Nanobody design against a monooxygenase from Bauldia sp.

The target was a monooxygenase from Bauldia sp., and the sequence used may represent a single domain of it. The binder was a nanobody (VHH) of 118 residues.

Target sequence: MRQTICFTIPLLPGATDVDRDEMLACWRGDRATQHRASRARHGITREATWIQQTPMGDVAIVLLESDDLAASLSGIAASDEPFDAWFRSHVKTVHGVDLAAGMHLPEQILDYAA

Starting nanobody: QVQLQESGGGLVQAGGSLRLSCAASGTDFSSKVAGWYRQAPGKEREFVATITSDGGTNYADSVKGRFTISRDNAKNTVYLQMNSLKPEDTAVYYCAVFEYGGYLIAYWGQGTQVTVSS

The predicted pose of the binder on its target:
Amino acid sequence: MRQTICFTIPLLPGATDVDRDEMLACWRGDRATQHRASRARHGITREATWIQQTPMGDVAIVLLESDDLAASLSGIAASDEPFDAWFRSHVKTVHGVDLAAGMHLPEQILDYAA
Amino acid sequence: QVQLQESGGGLVQAGGSLRLSCAASGTDFSSKVAGWYRQAPGKEREFVATITSDGGTNYADSVKGRFTISRDNAKNTVYLQMNSLKPEDTAVYYCAVFEYGGYLIAYWGQGTQVTVSS
Repeated sequence: MRQTICFTIPLLPGATDVDRDEMLACWRGDRATQHRASRARHGITREATWIQQTPMGDVAIVLLESDDLAASLSGIAASDEPFDAWFRSHVKTVHGVDLAAGMHLPEQILDYAA
Repeated sequence: QVQLQESGGGLVQAGGSLRLSCAASGTDFSSKVAGWYRQAPGKEREFVATITSDGGTNYADSVKGRFTISRDNAKNTVYLQMNSLKPEDTAVYYCAVFEYGGYLIAYWGQGTQVTVSS
């Protein structure tokens, strides 16, 4: 049964360009291969990230899908694989958030599909 | 309650060096991201550098290779070593500490002036 979440994480002031560049790098080349392997390893079937500018600062908006989202998130939080360790370090750098400590997931209040 | 005090600013010739310090009180500094930002007259405040609780760093492109951010958690202090200074680096430099509680909370110091003469 597919689970979907979508949530925001504020970007530290000045971190937007780093986040954009590192996430765009995941679209091509060796980074894309590493990213795809990571998400397959943790059962993530879809991942999308947006950056939105707001008067209160920039935010990243993240969508994730998985058949077992709790297992997927805990796997990324605990993994010793090089890409996963890099990803946690990247999140600390641009958001100041430690993924190993976990996070509260948002409540879905509407789901329409045509 | 949270107080940040910058020091180390001043007048320096182009090519020179300065080291800025920022002492924090009223917060658990060791667990938080700290950073340096600057504002030149008539311009928006701009990002210079940040350092995470475990030492990860991020720099603006305009200062990479010339500036180094560091922290001493025992002294609740963040530093900015500024080398190869240029007139374009002239600004008021602000220390910041960031806290998450479901949203980003930023604490700012009062600023220290850095003036680089040509």

The site combined two stretches of the target. One ran from P10, on a strand, through the loop L11 to G14 and into a helix bearing A15 and V18. The other comprised the helical residues K92, T93 and H95 and the loop residues G96 and V97. Numbering is sequential along each chain and does not follow an antibody scheme. All structures and all effects on binding described here were computed, not measured.

In the starting model, the binder's framework held the first loop, with Y37 packed against target P13 and hydrogen-bonded to its backbone, and F47 resting on target G14. Binder V33 in CDR1 and F98, Y100 and L104 in CDR3 covered the nonpolar side chains of target P10, L12 and P13. In CDR2, T52 and D54 met target K92, and N58 lay against target T93. Each step was made on the best design so far, called the current lead, and compared with it. All edits were to the binder.

Step 1. The edits V33->I, D54->A and Y100->F were together expected to weaken the complex with the target. Before them, binder V33 had packed against target L12, D54 had formed a salt bridge with target K92, and Y100 had rested on target P10. The variant added a carbon at the first position, removed the charge at the second and dropped a hydroxyl at the third. It could not be placed on the target with confidence, so there were no new contacts to read and no way to divide the blame.

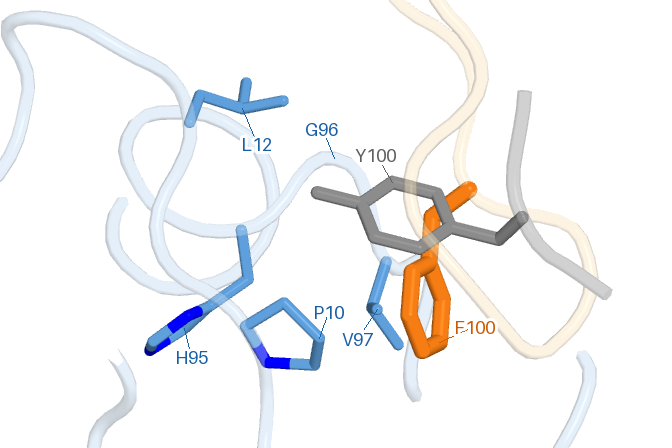
Y100->F near target P10, L12 and V97, with the old side chain in gray, the new one in orange and target residues in blue. Throughout, dashed lines are the polar contacts of just the one model drawn; a bond that most other predictions lack is treated as absent in the text.

Step 2. With I105->K included, the binder was predicted to underperform the current lead. Binder I105, in CDR3, had made no steady contact with the target, yet the lysine variant had no reliable docked pose. Exchanging a branched hydrophobic residue for a flexible, charged one may have altered how the loop sat, but the contacts did not explain the loss.

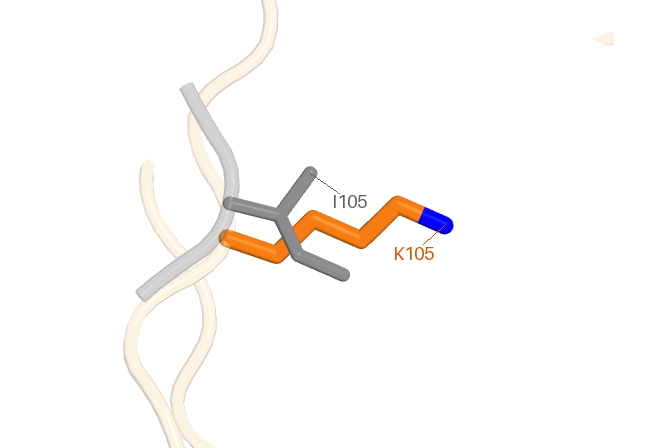
I105->K, with no target residue near enough to be drawn.

Step 3. Under T52->D, the modelled affinity moved downward. Binder T52 had packed against target K92, and the variant's position on the target was uncertain. An acid beside a lysine looks attractive, but a lysine also offers a long hydrocarbon stem, which the methyl group of threonine can lie against. Aspartate may have given up that fit without reaching the charged tip.

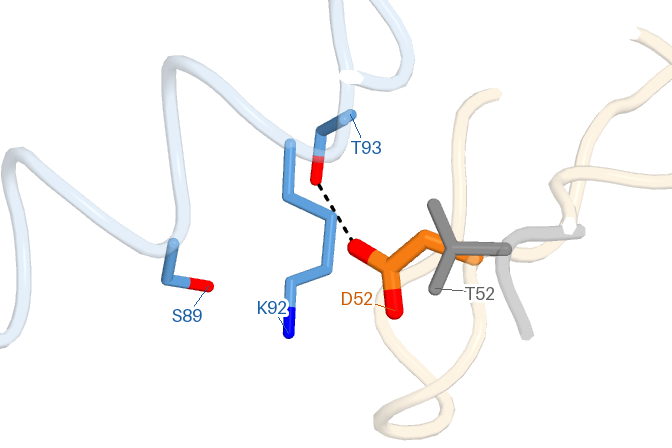
T52->D beside target S89, K92 and T93.

Step 4. Per the model, the combination of D54->N, F98->Y and L104->F probably impaired recognition of the target. Asparagine kept the shape of binder D54 but lacked the charge for its salt bridge with target K92. Tyrosine added a polar hydroxyl where F98 had packed against target L12 and P13, and phenylalanine put a rigid ring where L104 had fitted against target P10 and L12. No dependable pose emerged, and any of these edits could have been responsible.

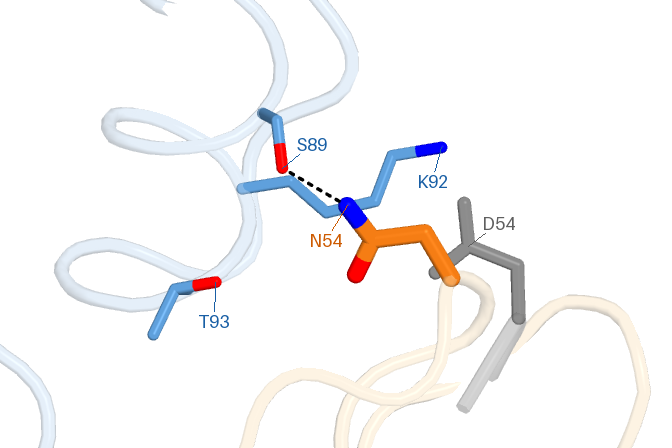
D54->N beside target S89, K92 and T93.

Step 5. For the V33->I variant, the interface was computed to bind worse. This isolated one edit from step 1. Binder V33 had sat against target L12, and with isoleucine in its place the binding mode was no longer well defined. The two side chains differ by a single methylene, which suggested that the space next to target L12 had little room to spare. The starting design remained the current lead.

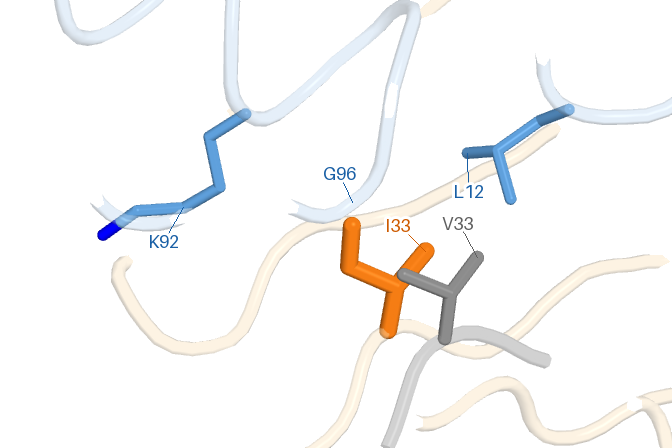
V33->I among target L12, K92 and G96.

Step 6. Taken together, V33->P, F98->L and L104->H were expected to weaken the complex. All three original side chains had packed against target L12, with binder F98 also reaching target P13 and binder L104 reaching target P10. Proline constrains the backbone, leucine lacks the flat face of an aromatic ring, and histidine brings polarity to a greasy surface. The variant did not settle into a credible pose, perhaps because so much of the cover over L12 changed at once.

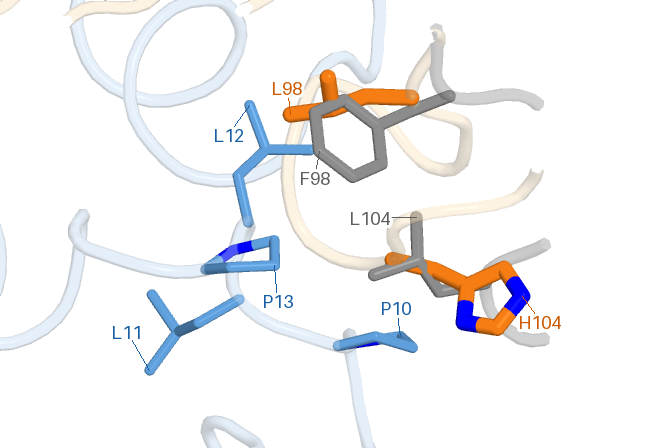
L104->H and F98->L near target P10, L11, L12 and P13, with the variant laid onto the earlier design's pose.

Step 7. Carrying G101->I, the binder was predicted to outbind the current lead. Neither glycine nor isoleucine at this CDR3 position touched the target steadily, so direct contacts did not account for the gain. One possibility was that replacing a very flexible residue with a beta-branched one steadied the loop that presented binder F98, Y100 and L104. The edit was carried forward.

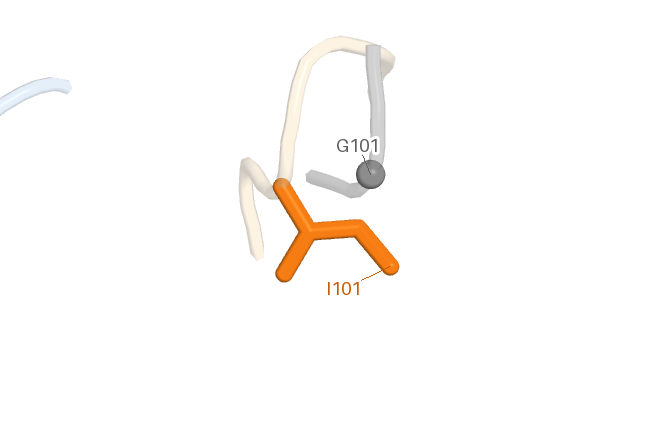
G101->I, with no target residue within drawing range.

Step 8. Under N58->L, the predicted affinity rose. In the current lead, binder N58 in CDR2 had only grazed target G14, A15, V18 and T93. Leucine packed properly against A15, V18 and T93. Those residues offer methyl groups, which probably suited a hydrocarbon side chain better than a polar amide of similar size. The edit joined G101->I in the new lead.

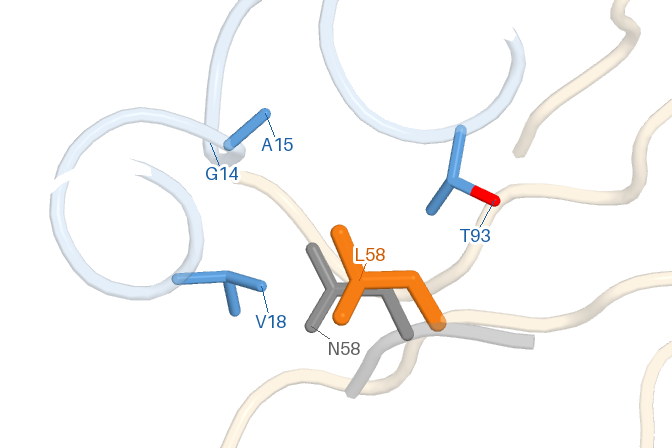
N58->L facing target G14, A15, V18 and T93.

Step 9. According to the model, S53->D probably left recognition of the target about as it was. Binder S53 in CDR2 had been hydrogen-bonded to target K92 in the current lead, and aspartate turned that contact into a salt bridge. Since binder D54 already paired with the same lysine, a second acid may have had little to add, or repulsion between the neighbouring acids may have offset the benefit. The edit was not adopted at this step.

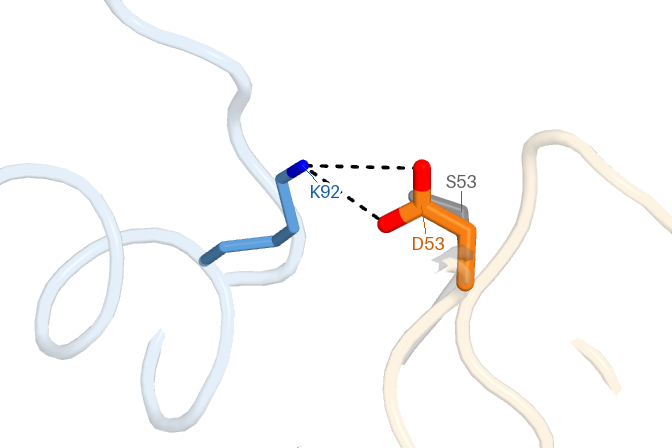
S53->D next to target K92.

Step 10. For the S53->I variant, the modelled interface bound far worse. Isoleucine had no way to reproduce the hydrogen bond from the binder's serine to target K92, and no trustworthy pose was found. A bulky nonpolar group seemed a poor neighbour for the lysine's charged tip, where both serine and aspartate had offered an oxygen.

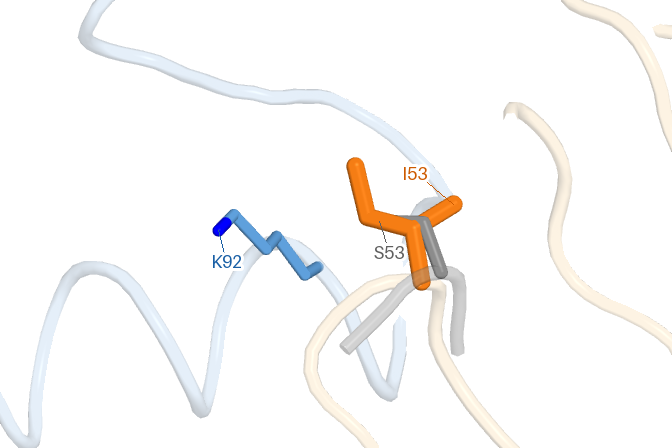
S53->I next to target K92.

Step 11. The set T52->G, F98->Y and Y100->F was expected to weaken the complex severely. In the current lead, binder T52 had packed against target K92 and T93, F98 against target L12 and P13, and Y100 against target P10 and V97. Glycine removed the first side chain entirely, while the other edits added a hydroxyl to one ring and took it from the other. The variant's placement was uncertain. Both aromatic edits had appeared in earlier weaker combinations, but neither had been tested alone, so their individual effects stayed unknown.

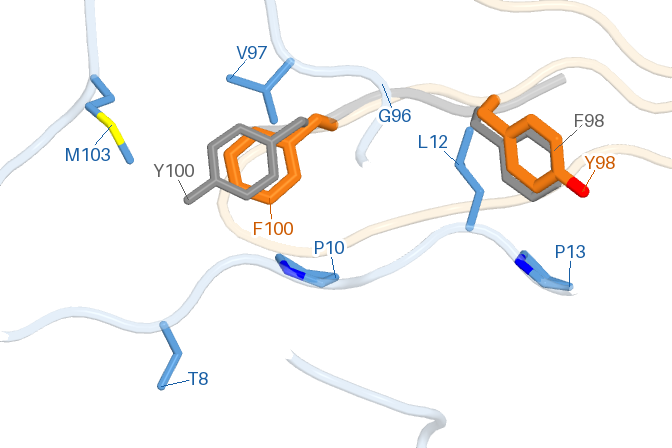
Y100->F and F98->Y near target P10, L12, P13 and V97.

Step 12. With S53->L in place, the binder was predicted to fall far short of the current lead. The hydrogen bond from binder S53 to target K92 disappeared, and leucine merely brushed the lysine. Two differently shaped hydrophobic residues had now fared badly here, which pointed to a need for a polar partner for K92.

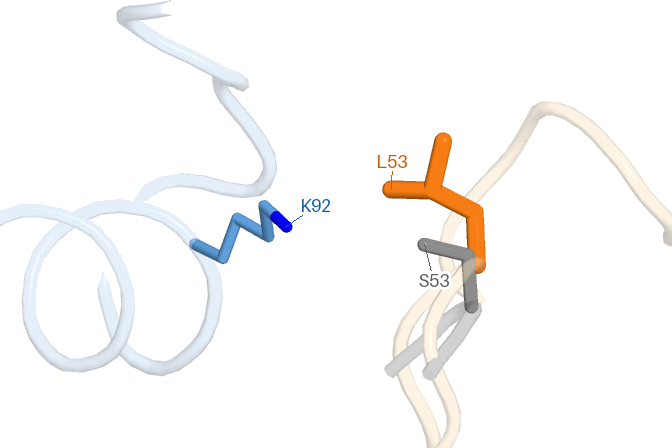
S53->L next to target K92.

Step 13. Under D54->A, the computed affinity dropped sharply. Binder D54 had formed a salt bridge with target K92, whereas alanine made no steady contact with the target. The edit left the lysine without an acidic partner, and the neutral hydroxyl of binder S53 was apparently not enough to make up for it.

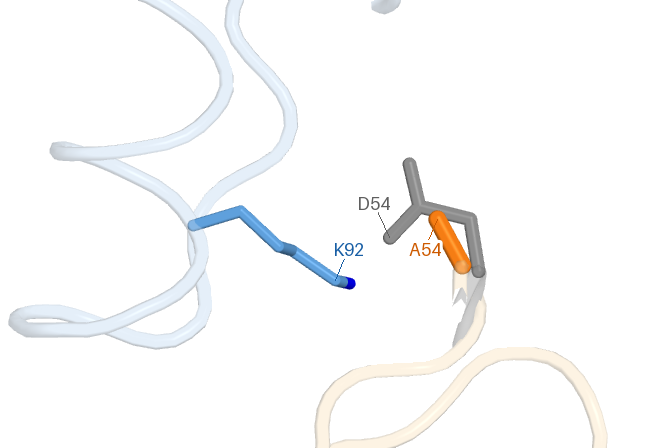
D54->A next to target K92.

Step 14. Per the model, V33->F probably impaired recognition to a large degree. Binder V33 had packed against target L12 alone, while phenylalanine reached L12, K92 and G96. Touching more of the target therefore did not make a better design. Read alongside V33->I, the result suggested that larger side chains crowded the space between the two stretches of the site and disturbed the fit around them.

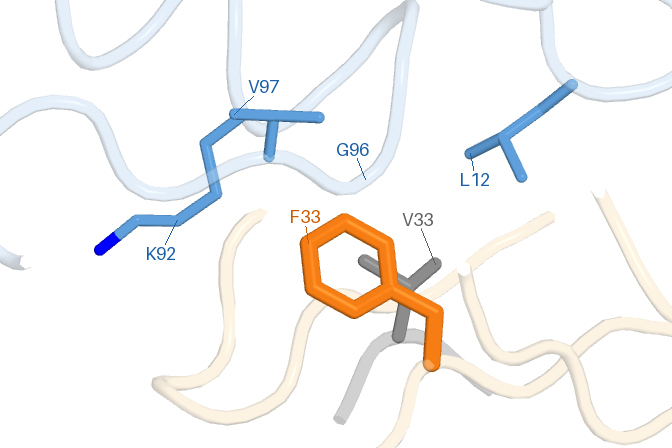
V33->F among target L12, K92, G96 and V97.

Step 15. For the variant combining S53->G, F98->I and L104->I, the interface was predicted to bind much worse. Glycine lacked the hydroxyl that binder S53 had offered to target K92. The isoleucines kept CDR3 hydrophobic but changed its shape where F98 and L104 had covered target P10, L12 and P13. With no convincing pose, the loss could not be traced to any one edit.

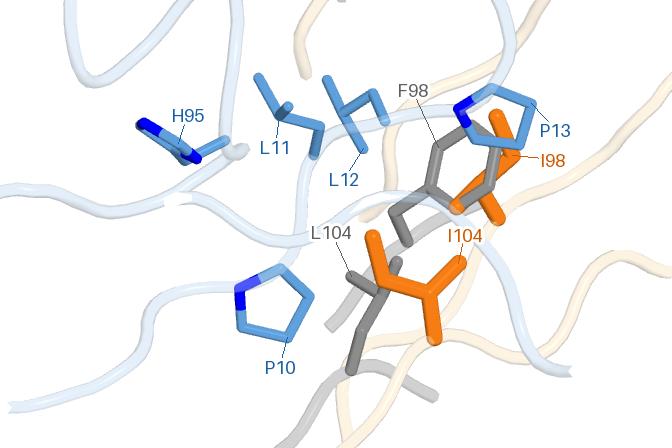
L104->I and F98->I near target P10, L12, P13 and H95.

Step 16. L104->V was expected to weaken the complex. Binder L104 had packed against target P10 and L12, but the shorter valine made only glancing contact with target L12 and H95. Binder Y100 also lost its packing against P10. Leucine's reach thus seemed to matter both for its own contacts and for seating the nearby tyrosine, and hydrophobic character alone did not replace it.

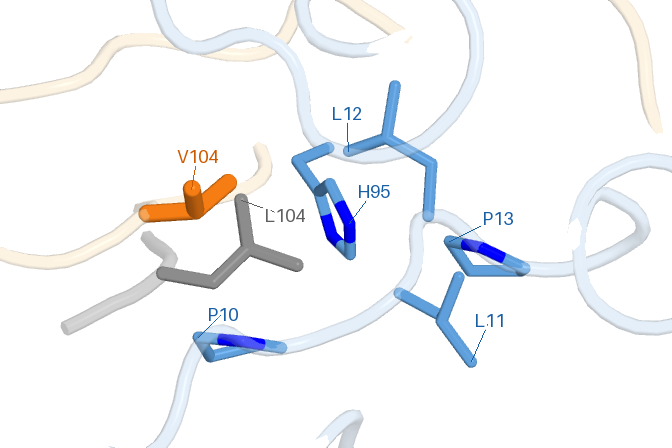
L104->V near target P10, L12, P13 and H95.

Step 17. Bearing T52->V, Y100->G and L104->S, the binder was predicted to trail the current lead by a wide margin. Valine kept the shape of binder T52, which had lain against target K92 and T93, but lacked its hydroxyl. The other edits stripped away the ring that had covered target P10 and V97 and the leucine that had covered target P10 and L12. The model could not dock the variant reliably. Lost nonpolar cover was a plausible cause, though the valine's share could not be separated.

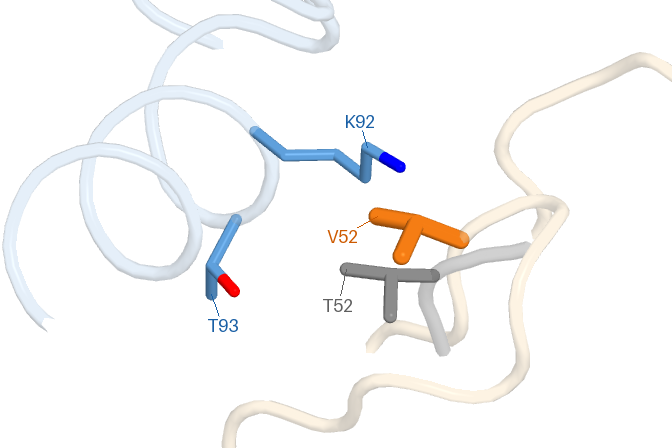
T52->V beside target K92 and T93.

Step 18. Under S53->D, D54->A and I105->K together, the predicted affinity moved upward. Binder D53 formed a salt bridge with target K92 in place of the serine's hydrogen bond, while A54 gave up the old salt bridge and made no steady contact. In effect, the acid had moved over by one position. The binder also gained a backbone hydrogen bond from S31 to K92 and packing of V33 against K92. Position 105 still had no steady contact with the target. Tested singly, S53->D had changed little, D54->A had been far worse, and I105->K had been worse on the starting design. A reasonable inference was that D53 supplied the charge that A54 removed and let CDR1 settle closer to the lysine, but no variant showed what K105 contributed in this setting. All three edits were kept.

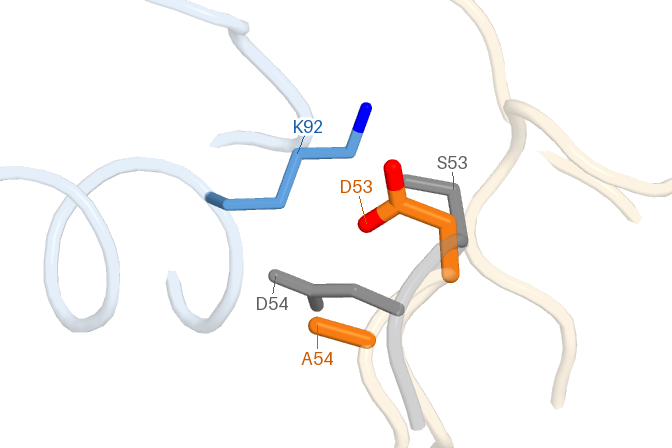
S53->D and D54->A next to target K92.

The design from step 18 was the best overall. It differed from the start by S53->D, D54->A, N58->L, G101->I and I105->K, had a confidently modelled interface, and was predicted to bind far better than the starting nanobody.

Final nanobody: QVQLQESGGGLVQAGGSLRLSCAASGTDFSSKVAGWYRQAPGKEREFVATITDAGGTLYADSVKGRFTISRDNAKNTVYLQMNSLKPEDTAVYYCAVFEYIGYLKAYWGQGTQVTVSS

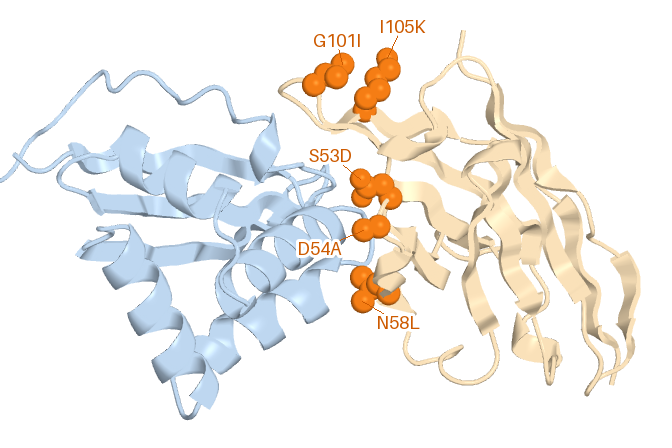
The whole final complex, with the target in pale blue, the binder in pale orange and the side chains that differ from the start as orange spheres.

The predictions favored a binder that covered the target's P10, L12 and P13 with closely fitted, largely nonpolar side chains. That meant a compact valine at binder position 33 and a full-length leucine at 104, since enlarging the first or shortening the second was unfavorable. F98 and Y100 completed this cover, with Y100 also reaching target V97. Every variant that altered either ring fared worse, although always alongside other edits. Framework Y37 and F47 held target P13 and G14 and were never varied. Against target A15, V18 and T93, the models preferred leucine to asparagine at binder position 58.

At target K92, the predictions favored an acidic partner, and the best design supplied it from binder position 53, with alanine at 54, threonine at 52 and the backbone of S31 close by. A second acid brought no clear gain. The changes to avoid were leaving the lysine without an acid, placing aspartate at 52, and putting a bulky hydrophobic residue at 53. Away from the contact surface, isoleucine was favored over glycine at binder position 101 for reasons the contacts did not reveal, and lysine at 105 was supported only as part of its combination.